The target is a fungal peptidase A1 domain-containing protein.

Target sequence: MKLALAAVIALLTLESVQAQNIPYPADNRAVTYIASVGIGSPPTYYDLIIDTGSSNTWIGANKAYVRTSTSQKTADSVSENNIRVEYGSGSFDGAEYIDKVTLASNLVLSEQSIGVASTSKGFNDVDGILGLGPTNLTLGTLSPDTNSAVPTVVDNLFAQRTIGADVFGVSFEPITNSSGTQVNGEISFGGTDSSKFTGNITYTPITTTSPASDYWGIDASLTYGSDAILSTTAGIVDSGTTLLLLATDAFNKFQSATGGVHDEATGLLSLNSTQFDNMKSLFVNINGVPFELTPNALIWPRILNTAIGGTAGNIYLIVRDNGANRGSGLDFILGQVFMERFYTVFDNGNKQVGFATTTFTTATTN

Starting minibinder sequence: MTDRDFPYEIVEMGDPTGEETVVGLRNRETGEVEYVEVPTKFVWVIRDVKTPRTARRFLRLMLEEARERLRRR

Every structure and binding outcome here is predicted by computer; none has been measured.

## Variant 1: positions 41 and 58

What does K41->R + F58->E do to the starting binder? It is predicted to destabilize the complex severely. K41, in helix 1, forms a salt bridge with target D321, while F58, in helix 2, rests against target N322 and I333. The variant cannot be placed reliably. Trading an aromatic ring for a charge beside isoleucine seems the likelier cause, but neither mutation is tested alone.

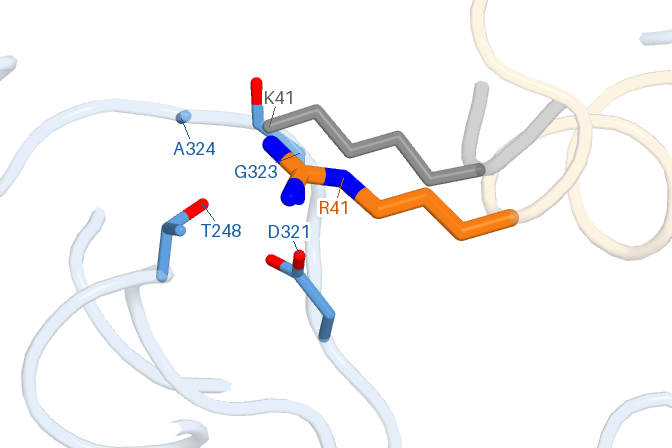
K41->R overlaid on the starting pose near target T248, D321, G323 and A324, with the old side chain gray, the new one orange and target residues blue. Each close-up shows one of several predicted models, with close polar atoms joined by dashes; some don't hold up in repeat predictions, and the text doesn't count them.

## Variant 2: position 10

How does I10->Y, in strand 1, compare with the start? Predicted affinity falls. I10 only grazes target G88 and K121, and with tyrosine the binding mode becomes uncertain. Such light contacts do not explain the loss.

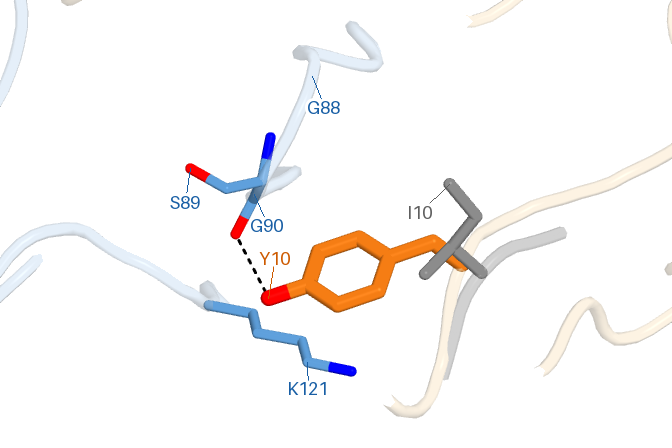
I10->Y near target G88, S89, G90 and K121.

## Variant 3: position 57

What follows from R57->F in helix 2? The variant is predicted to bind more tightly and becomes the current lead. Arginine lies against target P211 and hydrogen-bonds to target S328. Phenylalanine gives up the hydrogen bonding but packs against both residues and target L330, suggesting that this patch prefers a nonpolar surface.

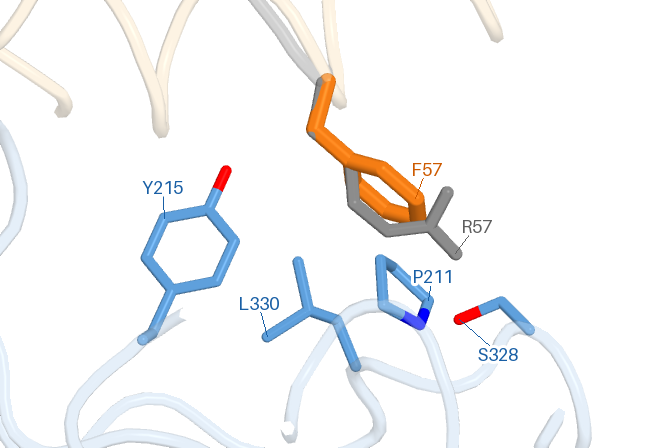
R57->F among target P211, Y215, S328 and L330.

## Variant 4: position 44

How does the current lead respond to W44->N in helix 1? The mutation is predicted to weaken binding. Tryptophan covers target T266, G267 and R320, whereas asparagine, probably too small for this surface, just brushes R320. Salt bridges from binder E9 and K41 to target R84 and D321 also disappear.

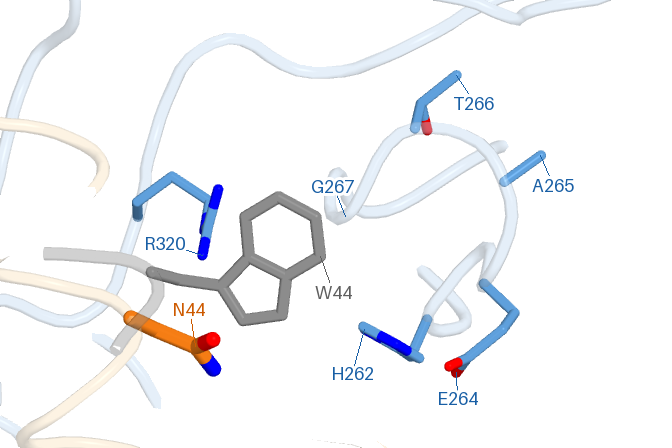
W44->N near target T266, G267 and R320.

## Variant 5: positions 49 and 54

Where does V49->N + T54->M land? It comes out far behind in the prediction. Binder loop residue V49 lightly touches target G240, T241 and L245, and T54, in helix 2, hydrogen-bonds to target D238. No dependable arrangement emerges for the variant. Methionine cannot replace threonine's hydroxyl, which may explain this, although N49 could contribute.

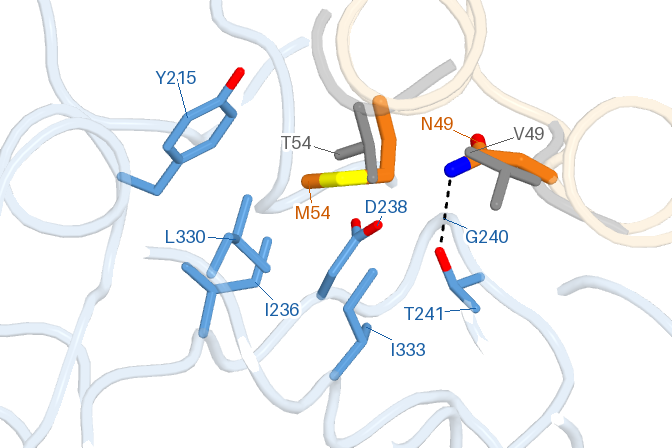
V49->N + T54->M near target I236, D238, G240 and T241.

## Variant 6: positions 41 and 48

What is the effect of K41->R + D48->R in helix 1? Predicted affinity falls sharply. K41 pairs with target D321, while D48 touches target L243 and forms a salt bridge with target R320. The new contacts are unresolved, but reversing the charge at 48 plausibly turns attraction into repulsion. A role for R41 cannot be excluded.

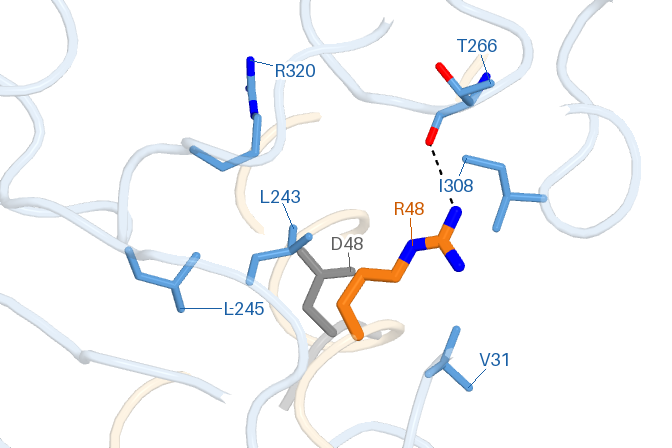
D48->R near target L243, L245 and R320.

## Variant 7: positions 10 and 44

How does I10->Y + W44->S fare? It is predicted to bind much more weakly. In the current lead, I10 skims target G88 and W44 spreads over target T266, G267 and R320. The variant has no convincing placement. Serine probably cannot replace the broad ring, and Y10 was already unfavorable in the starting binder, so both may contribute.

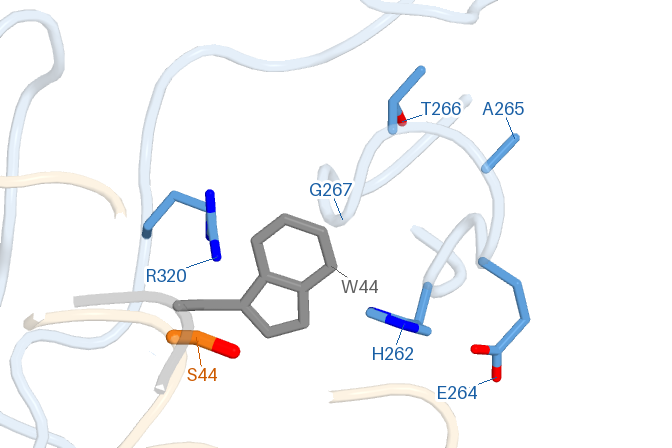
W44->S near target T266, G267 and R320.

## Variant 8: position 51

What happens with T51->S, in the loop between the helices? It is predicted to stabilize the complex greatly, and joins F57 in the current lead. Threonine sits against target D51 and G240. Serine hydrogen-bonds to target D51 and the backbone of target G53, while its own backbone bonds to that of G240. Removing a methyl group may let the loop settle closer.

The binder also shifts: its I10 and M13 now meet target V85, and its E9 leaves both a salt bridge with target R84 and the like charge of target E86.

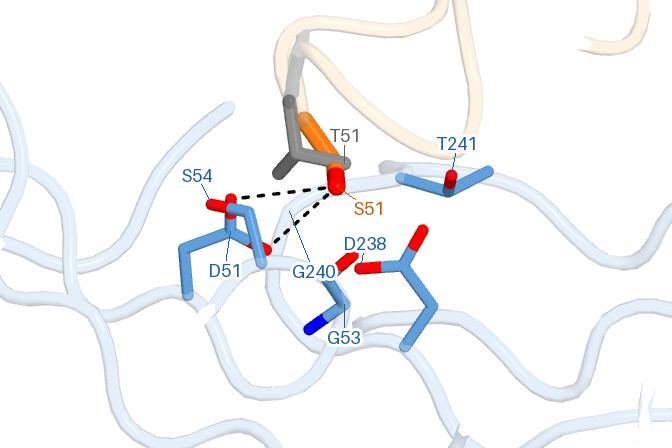
T51->S among target D51, G53, S54, D238 and G240.

## Variant 9: positions 46 and 57

What does I46->Q + F57->L change? Predicted affinity stays about level, so the current lead stands. In helix 1, Q46 retains a hydrogen bond to target S89 but loses isoleucine's packing there. L57 keeps target P211 and exchanges target S328 and L330 for Y215. Leucine may be an adequate nonpolar substitute, unless the two mutations offset each other.

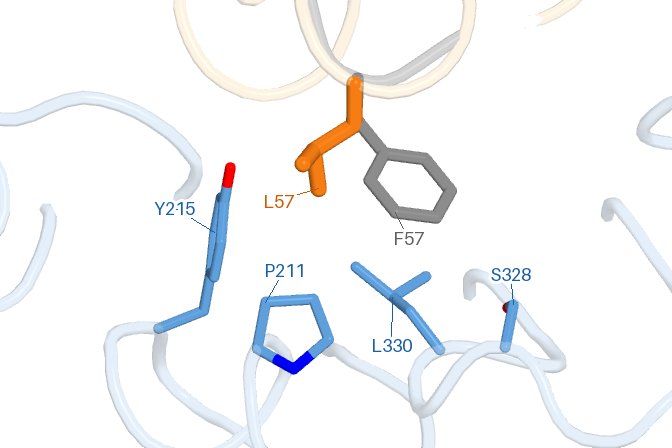
F57->L among target P211, Y215, S328 and L330.

## Variant 10: position 54

What comes of T54->W? It is predicted to weaken binding drastically. The hydroxyl that bonds to target D238 is gone, and the binder's position becomes uncertain. Both the lost bond and crowding by the large ring are plausible causes.

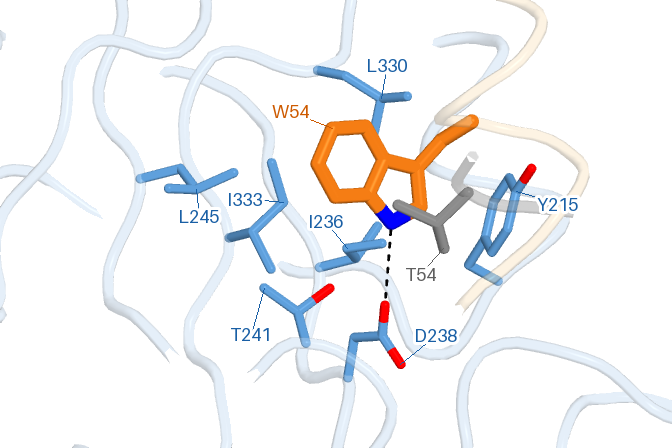
T54->W near target Y215, I236, D238 and I333.

## Variant 11: positions 10 and 46

How does I10->V + I46->L compare? It comes out ahead in the prediction, and both mutations enter the current lead. V10 gives up isoleucine's contacts with target I83 and V85. L46 loses the packing and backbone hydrogen bond with target S89 and only grazes target G88. Binder K50 gains contact with target T32, but the contacts do not readily explain the gain, and neither mutation can be credited alone.

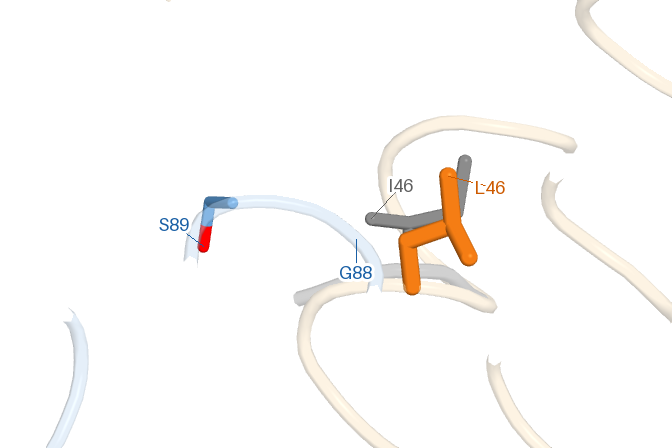
I46->L beside target G88 and S89.

## Variant 12: position 54

What does T54->Y do? The variant is predicted to bind far more weakly. Threonine hydrogen-bonds to target D238, while tyrosine yields no trustworthy bound structure. Tyrosine also has a hydroxyl, but its ring presumably holds it too far out and takes up too much room.

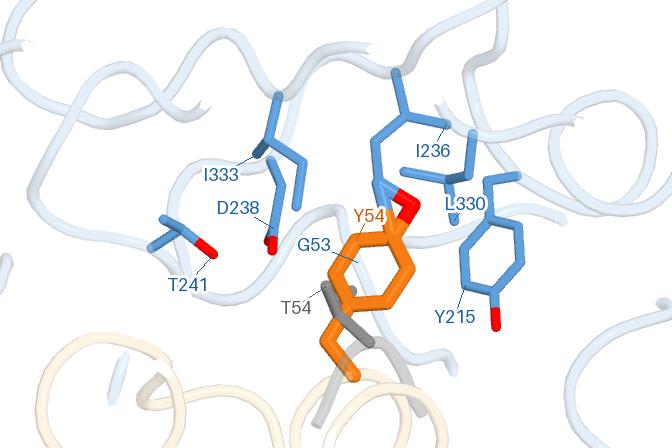
T54->Y near target Y215, I236, D238 and T241.

## Variant 13: position 57

Which way does F57->Y move predicted affinity? It remains essentially unchanged, and the current lead keeps F57. Tyrosine preserves packing against target P211 and L330 and adds a hydrogen bond to target S328. That bond may merely repay the cost of taking the hydroxyl out of water.

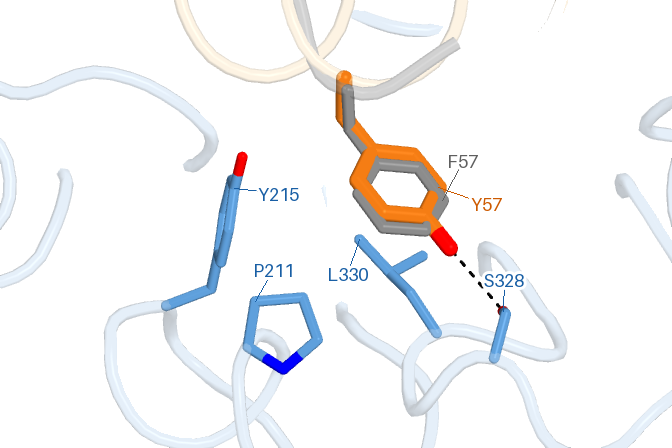
F57->Y among target P211, Y215, S328 and L330.

## Variant 14: positions 51 and 57

What results from S51->T + F57->Y? The pair is predicted to destabilize the complex. T51 still hydrogen-bonds to target D51 and touches target I129, but loses serine's bonds to target G53 and G240. Y57 makes the same contacts as when it was neutral alone, which points to threonine as the cause.

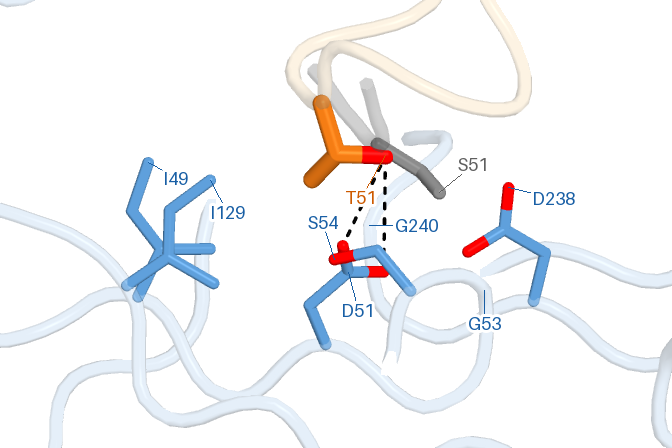
S51->T among target D51, G53, I129 and G240.

## What the predictions favor

The best design overall is variant 11, carrying I10->V + I46->L + T51->S + R57->F. It is predicted to bind far more tightly than the start.

Final sequence: MTDRDFPYEVVEMGDPTGEETVVGLRNRETGEVEYVEVPTKFVWVLRDVKSPRTARFFLRLMLEEARERLRRR

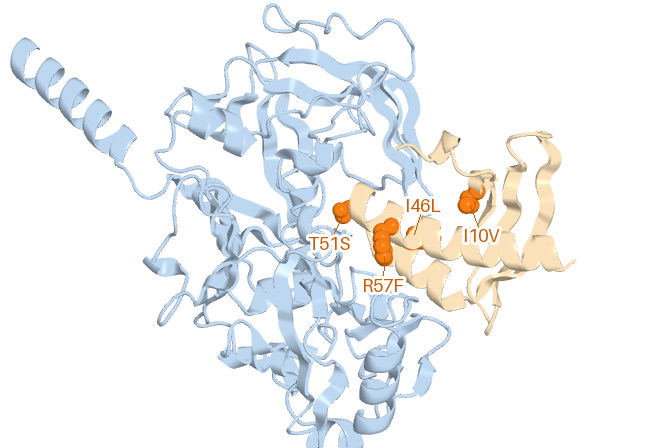
The final complex, with the target pale blue, the binder pale orange and side chains that differ from the start as orange spheres.

The predictions favor small hydroxyl-bearing side chains facing the target's aspartates: serine at binder position 51 for target D51, and threonine at 54 for target D238. Binder position 57 suits a largely nonpolar side chain against target P211, with phenylalanine and tyrosine about equal. Binder W44 supplies a broad ring over target T266, G267 and R320, and binder V10 and L46 are favored as a pair.

Binder K41 and D48 complement target D321 and R320, and binder F58 covers target N322 and I333. All three seem worth keeping, though they are changed only in double mutations. The predictions argue against bulky residues at binder position 54, small polar ones at 44, threonine at 51, arginine at 57 and tyrosine at 10, and less certainly against a positive charge at 48 or a negative one at 58.